A helical surface that mixes charged and hydrophobic side chains poses a double problem: a binder must cover the nonpolar groups while accommodating the charges beside them, which are costly to strip of water. The target here, a DUF1311 domain-containing protein from Colwelliaceae, presents such a surface to a nanobody (VHH) of 119 residues. All structures and binding effects described come from computation, not measurement.

Target sequence: MYKKALMTVPFLVMFIISSQAEARNKLADCEDLKNDESLLSRCLDGVIDTLDSELQTWINHHTFNLEEKALVNGRYSALKMFKRSQSNFISFRENDCRWRYLAISPDKGAGIAFKQCFVELTKARIIQLSTKTEAQ

Starting nanobody: EVQLVESGGGLVQPGGSLRLSCAASGFVFSNSMMSWVRQAPGKGLEWVSYISATGDTTNYADSVKGRFTISRDNSKNTLYLQMNSLRAEDTASYYCARSWFEDLDFDVWGQGTLVTVSS

Backbone model:
Amino acid sequence: MYKKALMTVPFLVMFIISSQAEARNKLADCEDLKNDESLLSRCLDGVIDTLDSELQTWINHHTFNLEEKALVNGRYSALKMFKRSQSNFISFRENDCRWRYLAISPDKGAGIAFKQCFVELTKARIIQLSTKTEAQ
Amino acid sequence: EVQLVESGGGLVQPGGSLRLSCAASGFVFSNSMMSWVRQAPGKGLEWVSYISATGDTTNYADSVKGRFTISRDNSKNTLYLQMNSLRAEDTASYYCARSWFEDLDFDVWGQGTLVTVSS
Repeated sequence: MYKKALMTVPFLVMFIISSQAEARNKLADCEDLKNDESLLSRCLDGVIDTLDSELQTWINHHTFNLEEKALVNGRYSALKMFKRSQSNFISFRENDCRWRYLAISPDKGAGIAFKQCFVELTKARIIQLSTKTEAQ
Repeated sequence: EVQLVESGGGLVQPGGSLRLSCAASGFVFSNSMMSWVRQAPGKGLEWVSYISATGDTTNYADSVKGRFTISRDNSKNTLYLQMNSLRAEDTASYYCARSWFEDLDFDVWGQGTLVTVSS
């Protein structure tokens, strides 16, 4: 038996891709994984990545608009406060989810609770940034 | 795709210093918490250090406190580990990882960078 051919075949089988999960990871896609913490955790990773990409799109949108206004009128205060607001949100998300983790750890489910908290806070922030401000 | 590429390892004498770098791509680095982990030859993974997304909060394993400093530059998508007062027991492959919290739960790391502390 030629050992080179055997090694090649196992290597090709190892290329089965999981990249499709990251393109479709919504929180609802993780519902049927509740009884497998490891799979649920990986599913939530993809959900968080998707939400962070969407969040960054809205951050860039507001940053661009505020920079344009600042260039025209020479006033940078709104841009500075928006950047500070985003920095504060990122720190808040981490801290608020960390205490929830610590309240459960070392018990099972602490890591899942942390990631679910990230999902919910990020979803709420996206809604805040994507909502028109007409009612203000 | 998520990529993390470590660099800056090498051979150094005890008491020496090295600075490790980790170039990140494929995700929103500035929104992500990061860690350094290491694996000594024949040993399991050991968490080394953590840094928050903004860089305001850092933590260290007791074995490296006071000698190692984690930092990040979000404008360059780069994570750093400054290692001072190196000891033989610091010999390991060093990996950067996206860290969710304390349990070494990460989905991507690079090939690592080898640090050898030897006289």

Numbering is sequential along each chain and follows no antibody scheme. In the starting model, all three binding loops (CDR1, CDR2 and CDR3) meet the target. Each mutant is made from and compared with the reference, the best design so far, which is initially the starting nanobody.

## Arginine 98 in CDR3

If p.Arg98Asn were made, binding would probably be severely compromised. In the reference, binder Arg98 forms a salt bridge with target Asp49, whereas the mutant cannot be placed on the target with confidence. Asparagine is neutral and much shorter, so it presumably lacks both the charge and the reach for this pairing. The arginine stays.

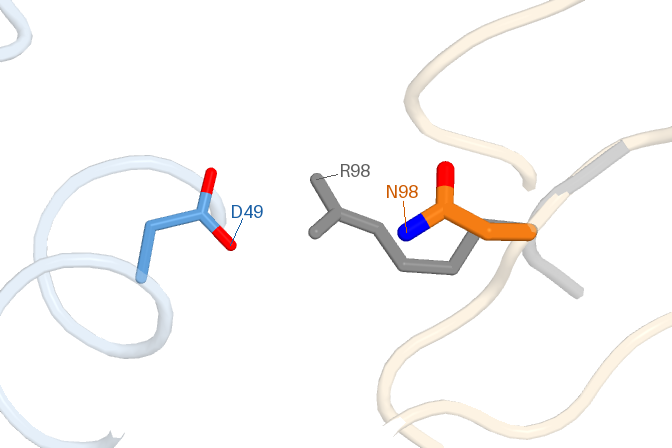
The p.Arg98Asn mutant is laid onto the reference pose beside target Asp49, with the old side chain gray, the new one orange and the target blue. Here and below, any dashes link polar atoms that lie close in one sampled model; a bond that most other predictions lack is treated as absent in the text.

## Positions 54 and 56 in CDR2

Predicted binding with p.Thr54Asp/p.Asp56Tyr worsens sharply. Binder Thr54 rests against target Ile90 and binder Asp56 grazes target Ser91, but no reliable arrangement emerges once both are replaced. A carboxylate against isoleucine is a plausible cause, although the bulky tyrosine may also interfere. Neither substitution is kept.

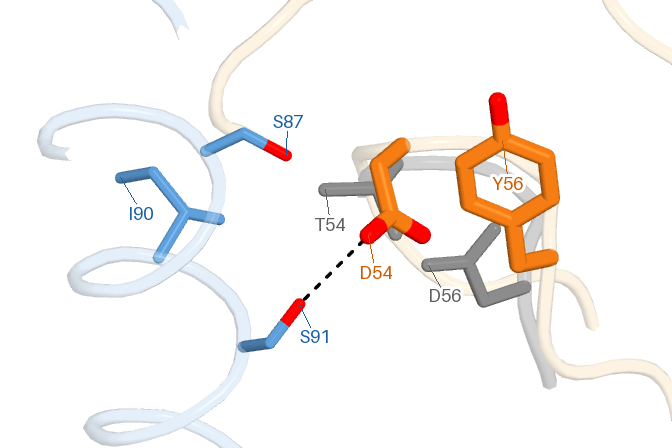
The substitutions p.Thr54Asp/p.Asp56Tyr appear with target Ser87, Ile90 and Ser91.

## The ring at position 101

The computed verdict on p.Phe101Tyr is essentially no change. In CDR3, binder Phe101 lies against target Tyr101. The new tyrosine keeps that contact and also reaches target Gly111 and Phe114, while binder Glu102 settles against target Arg98. The site evidently has room for a hydroxyl, but the wider contact brings no clear advantage, and the reference stands.

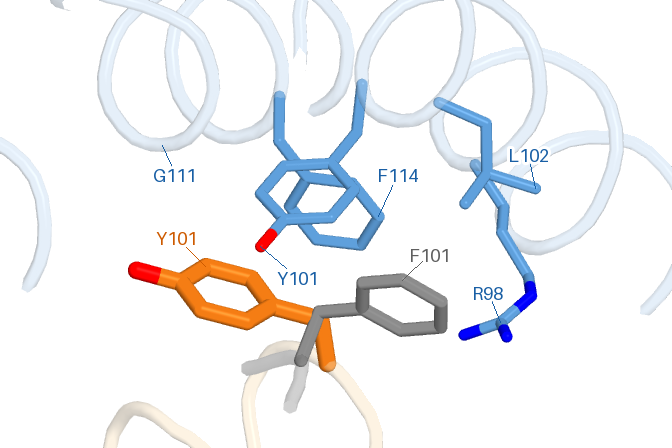
The substitution p.Phe101Tyr is shown among target Arg98, Tyr101, Leu102, Gly111 and Phe114.

## Positions 53 and 59 in CDR2

In the model, p.Ala53Leu/p.Asn59Asp renders the binder far less sticky toward the target. Binder Ala53 lightly touches target Ile90 and Glu94, while binder Asn59 has no stable partner. The mutant yields no trustworthy complex and is discarded. Leucine may be too large for the space that alanine occupies, though an effect of the added negative charge cannot be excluded.

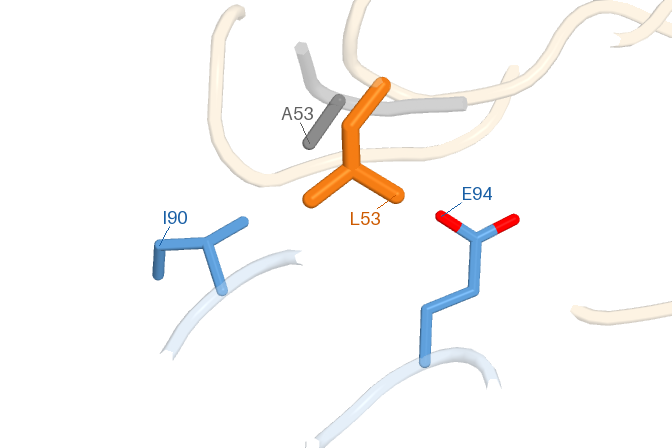
The substitution p.Ala53Leu is drawn beside target Ile90 and Glu94.

## Aromatic residues 50 and 100

With p.Tyr50Lys/p.Trp100His in place, predicted binding falls steeply. Binder Trp100, in CDR3, spreads across target Asp45, Ile48, Phe114, Lys115 and Phe118, and hydrogen-bonds to that aspartate. Binder Tyr50, in CDR2, only brushes target Glu94 and Arg98.

The mutant has no dependable binding geometry and is dropped. The smaller, more polar histidine probably cannot cover the hydrophobic patch as an indole does, and the lysine may bring a positive charge near target Arg98. Their shares in the loss cannot be separated.

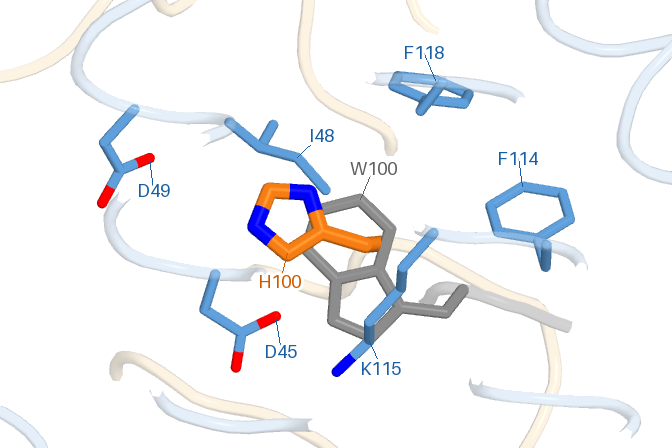
The substitution p.Trp100His appears with target Asp45, Ile48, Asp49, Phe114, Lys115 and Phe118.

## Positions 28 and 102

For the p.Val28Tyr/p.Glu102Thr mutant, computed affinity holds about steady. Binder Val28, in CDR1, sits against target Asp52 and Gln56, and tyrosine extends the contact to target Ser53. At binder position 102 in CDR3, neither glutamate nor threonine engages the target consistently. The polar surface facing position 28 seems to accept a larger side chain without rewarding it, and the reference is unchanged.

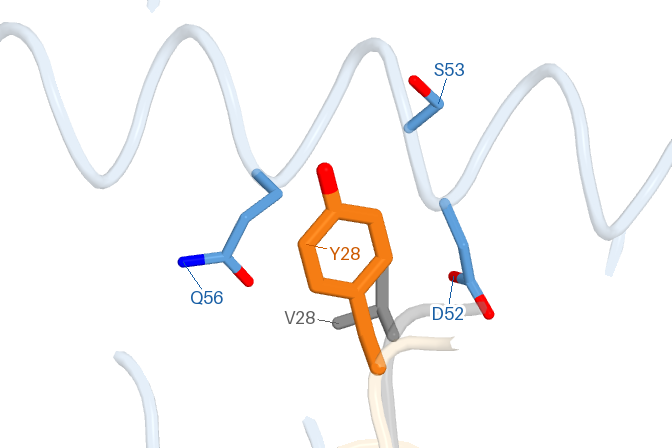
The substitution p.Val28Tyr is shown with target Asp52, Ser53 and Gln56.

## Positions 30 and 105

If p.Ser30Thr/p.Asp105Ser were introduced, binding would be expected to remain much the same. In CDR1, binder residue 30 skims target Gln56 as either serine or threonine. In CDR3, binder Asp105 has a hydrogen bond to target Ser41 and a salt bridge to target Lys115; serine loses both, and the nanobody shifts. These bonds may be worth little overall, as is common where water competes for polar groups. The mutant is not adopted.

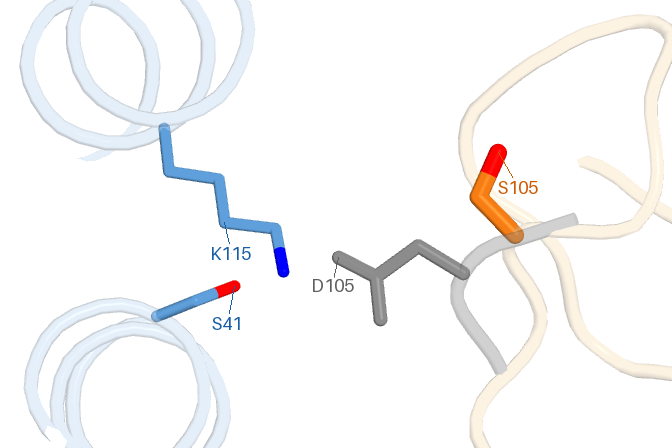
The substitution p.Asp105Ser is drawn with target Ser41 and Lys115.

## Positions 101 and 103 in CDR3

Modelled binding with p.Phe101Tyr/p.Asp103Tyr improves. Binder Tyr101 again adds target Gly111 and Phe114 to the existing contact with target Tyr101. Binder residue 103 has no lasting contact before or after, and the nanobody sits somewhat differently.

Since p.Phe101Tyr alone makes little difference, the gain appears to require p.Asp103Tyr, by itself or in combination. Direct contacts do not explain why, although removing a negative charge may help at a site rich in carboxylates. This mutant becomes the reference.

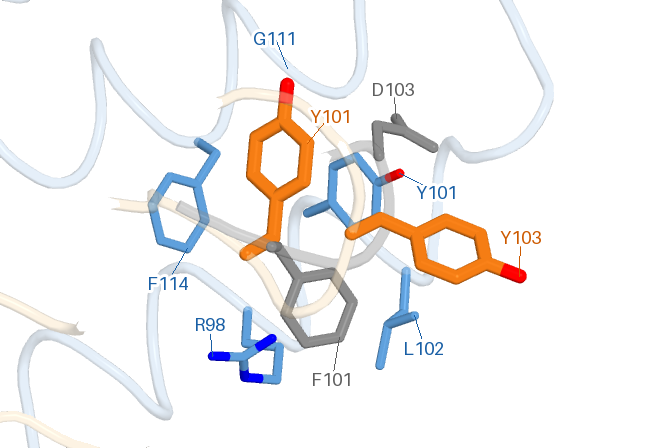
The substitutions p.Phe101Tyr/p.Asp103Tyr appear with target Arg98, Tyr101, Leu102, Gly111 and Phe114.

## Positions 52 and 53 in CDR2

The prediction for p.Ser52His/p.Ala53Asn is a large loss of binding. In the new reference, binder Ser52 just reaches target Glu94, and binder Ala53 forms a backbone hydrogen bond with the same residue. The mutant finds no convincing fit and is set aside. Both mutants that enlarge Ala53 thus fare badly, which suggests that this loop needs a close approach, although each carries a second substitution.

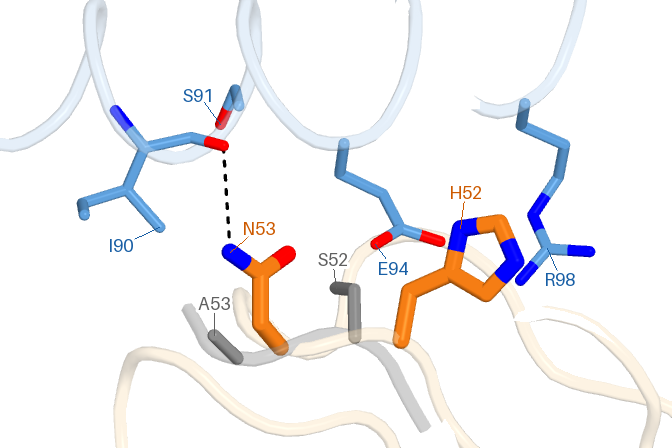
The substitutions p.Ser52His/p.Ala53Asn are shown with target Ile90, Ser91, Glu94 and Arg98.

## Positions 31 and 56

By computation, p.Asn31Asp/p.Asp56Gly makes the binder much less sticky toward the target. Binder Asn31, in CDR1, lies on target Ile90 and has a backbone hydrogen bond with target Arg93; binder Asp56, in CDR2, now has no regular partner. The mutant's position on the target is unresolved, and it is not kept. Aspartate nearly matches asparagine in shape, so its charge is a suspect, close to target Ile90 and Asp52. Glycine could also loosen CDR2.

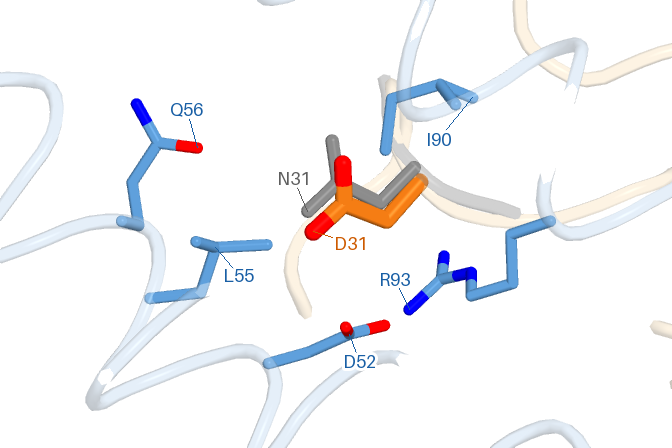
The substitution p.Asn31Asp is laid onto the reference pose among target Asp52, Leu55, Gln56, Ile90 and Arg93.

## Aspartates 105 and 107 in CDR3

With p.Asp105Ala/p.Asp107Ser in place, predicted binding rises. In the reference, binder Asp105 forms salt bridges with target Arg42 and Lys115, while binder Asp107 presses against the like-charged target Asp45. Alanine gives up the bridges, and serine retains only a glancing contact with Asp45.

Relief of repulsion at position 107 plausibly outweighs the lost pairing, in keeping with the earlier tolerance of serine at 105, but neither substitution is tested alone. Both pass into the new reference.

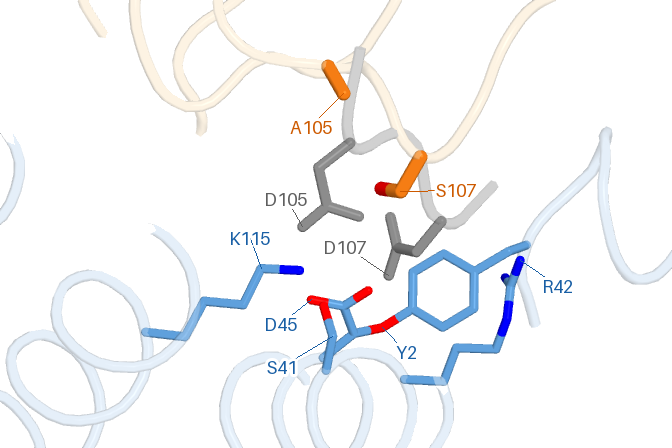
The substitutions p.Asp105Ala/p.Asp107Ser are drawn with target Tyr2, Ser41, Arg42, Asp45 and Lys115.

## Positions 50 and 108

For p.Tyr50Phe/p.Val108Ile, modelled affinity is about unchanged. Binder Tyr50 lightly touches target Glu94 and Arg98, and phenylalanine keeps only the touch on the arginine. Binder residue 108, in CDR3, makes no persistent contact in either form. The nanobody moves on the target, yet these conservative changes appear tolerated together. Neither is carried forward.

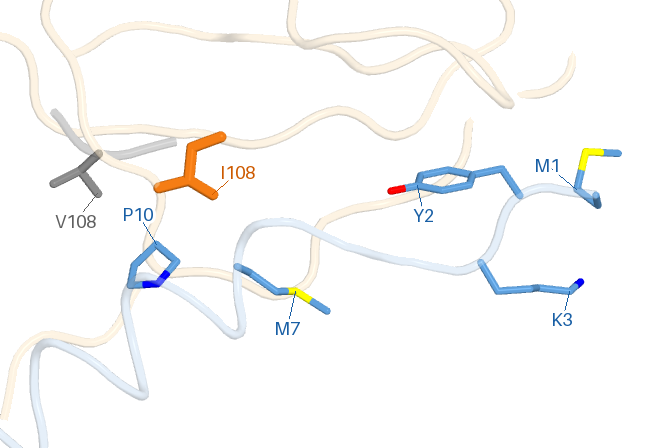
The substitution p.Val108Ile appears with target Met1, Tyr2, Lys3, Met7 and Pro10.

## Glutamate 102 in CDR3

If p.Glu102Asp were made, binding would be expected to improve. Binder Glu102 has no settled contact, whereas Asp102 hydrogen-bonds to target Tyr101. The charge is the same and the side chain is one methylene shorter, so the likely benefit is a better placed, less mobile carboxylate. Here the gain belongs to a single substitution, which joins the reference.

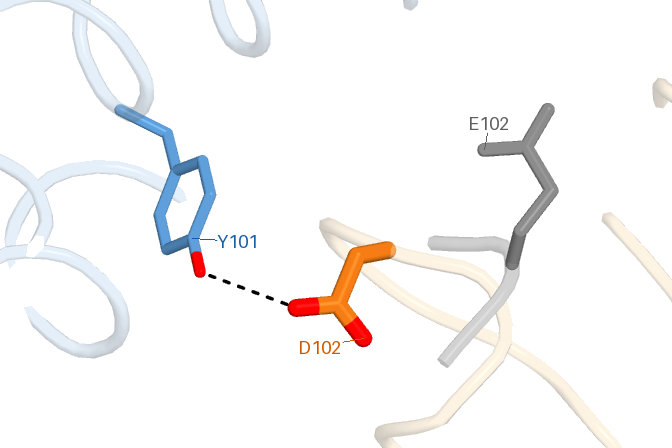
The substitution p.Glu102Asp is shown beside target Tyr101, with the previous binder laid onto the new pose.

## Positions 28 and 31 in CDR1

Computed binding with p.Val28Ile/p.Asn31Arg worsens greatly. Binder Val28 rests on target Asp52 and Gln56, but isoleucine only skims these and target Ser53. Binder Arg31 preserves the asparagine's contacts with target Asp52 and Ile90 and gains a hydrogen bond to target Gln56, yet loses the backbone hydrogen bond with target Arg93. The larger residues may unseat CDR1, a cost that the new bond would not repay. The reference is retained.

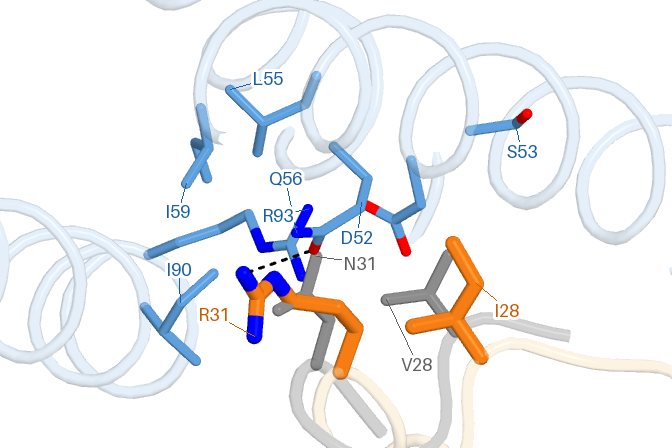
The substitutions p.Val28Ile/p.Asn31Arg appear with target residues including Asp52, Ser53, Gln56, Ile90 and Arg93.

## Methionine 33 in CDR1

The binding prediction for p.Met33His is a heavy loss. Binder Met33 nestles against target Glu94, Phe114 and Phe118, and with histidine no credible complex is obtained. A flexible, nonpolar thioether can adapt to aromatic rings in a way that a rigid, polar imidazole probably cannot. The methionine stays.

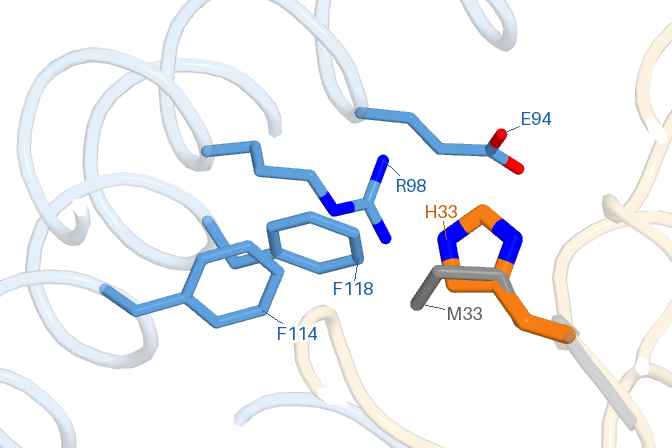
The p.Met33His mutant is laid onto the reference pose beside target Glu94, Arg98, Phe114 and Phe118.

## Positions 104 and 106 in CDR3

In the model, p.Leu104Thr/p.Phe106Tyr leaves the binder about as sticky toward the target as before. Neither binder position holds a contact with the target in the reference or the mutant, which may be why greater polarity matters so little. The pair is not adopted.

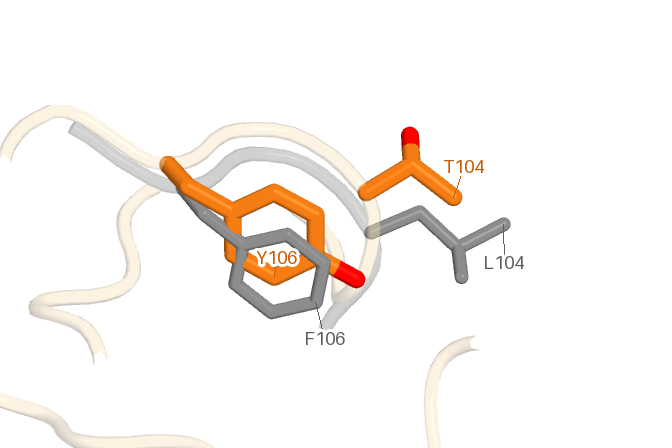
The substitutions p.Leu104Thr/p.Phe106Tyr are shown with no target residue near enough to draw.

## What the target asks of a binder

The best design overall is p.Phe101Tyr/p.Glu102Asp/p.Asp103Tyr/p.Asp105Ala/p.Asp107Ser, with every substitution in CDR3. It is predicted to bind far better than the starting nanobody, and its interface is modelled with moderate confidence.

Final sequence: EVQLVESGGGLVQPGGSLRLSCAASGFVFSNSMMSWVRQAPGKGLEWVSYISATGDTTNYADSVKGRFTISRDNSKNTLYLQMNSLRAEDTASYYCARSWYDYLAFSVWGQGTLVTVSS

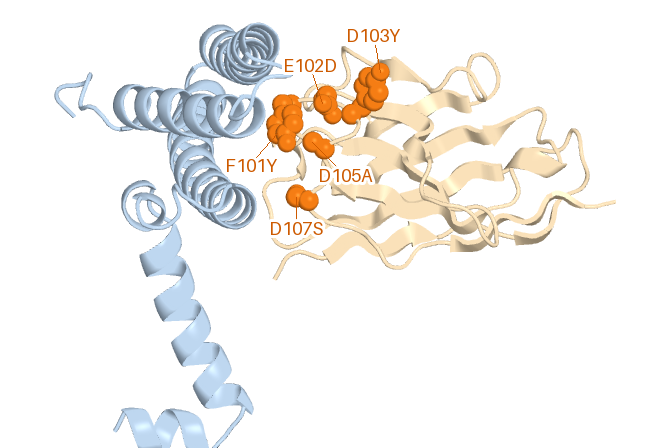
The whole final complex is shown with the target pale blue, the binder pale orange and the side chains that differ from the start as orange spheres.

The predictions favor a binder that covers target Phe114 and Phe118 with a flexible nonpolar side chain at position 33 and a large aromatic one at 100, here methionine and tryptophan, with another aromatic ring at 101 against target Tyr101. Around this core they favor well-placed polar groups: binder Arg98 paired with target Asp49, and the short binder Asp102 bonded to target Tyr101. Backbone hydrogen bonds complete the final interface, linking binder Asn31 to target Arg93, binder Ala53 to target Glu94, and binder Trp100 and Tyr101 to target Arg98. That arginine also hydrogen-bonds to binder Tyr50.

Near target Ile90 and Glu94, the predictions favor compact, neutral residues at binder positions 31 and 52 to 54, and in CDR3 they favor uncharged residues at 103, 105 and 107, though both preferences rest on paired substitutions. They weigh against shortening and neutralizing binder Arg98, putting polar rings on the hydrophobic patch, crowding the closely fitted parts of CDR1 and CDR2, and leaving a carboxylate beside target Asp45.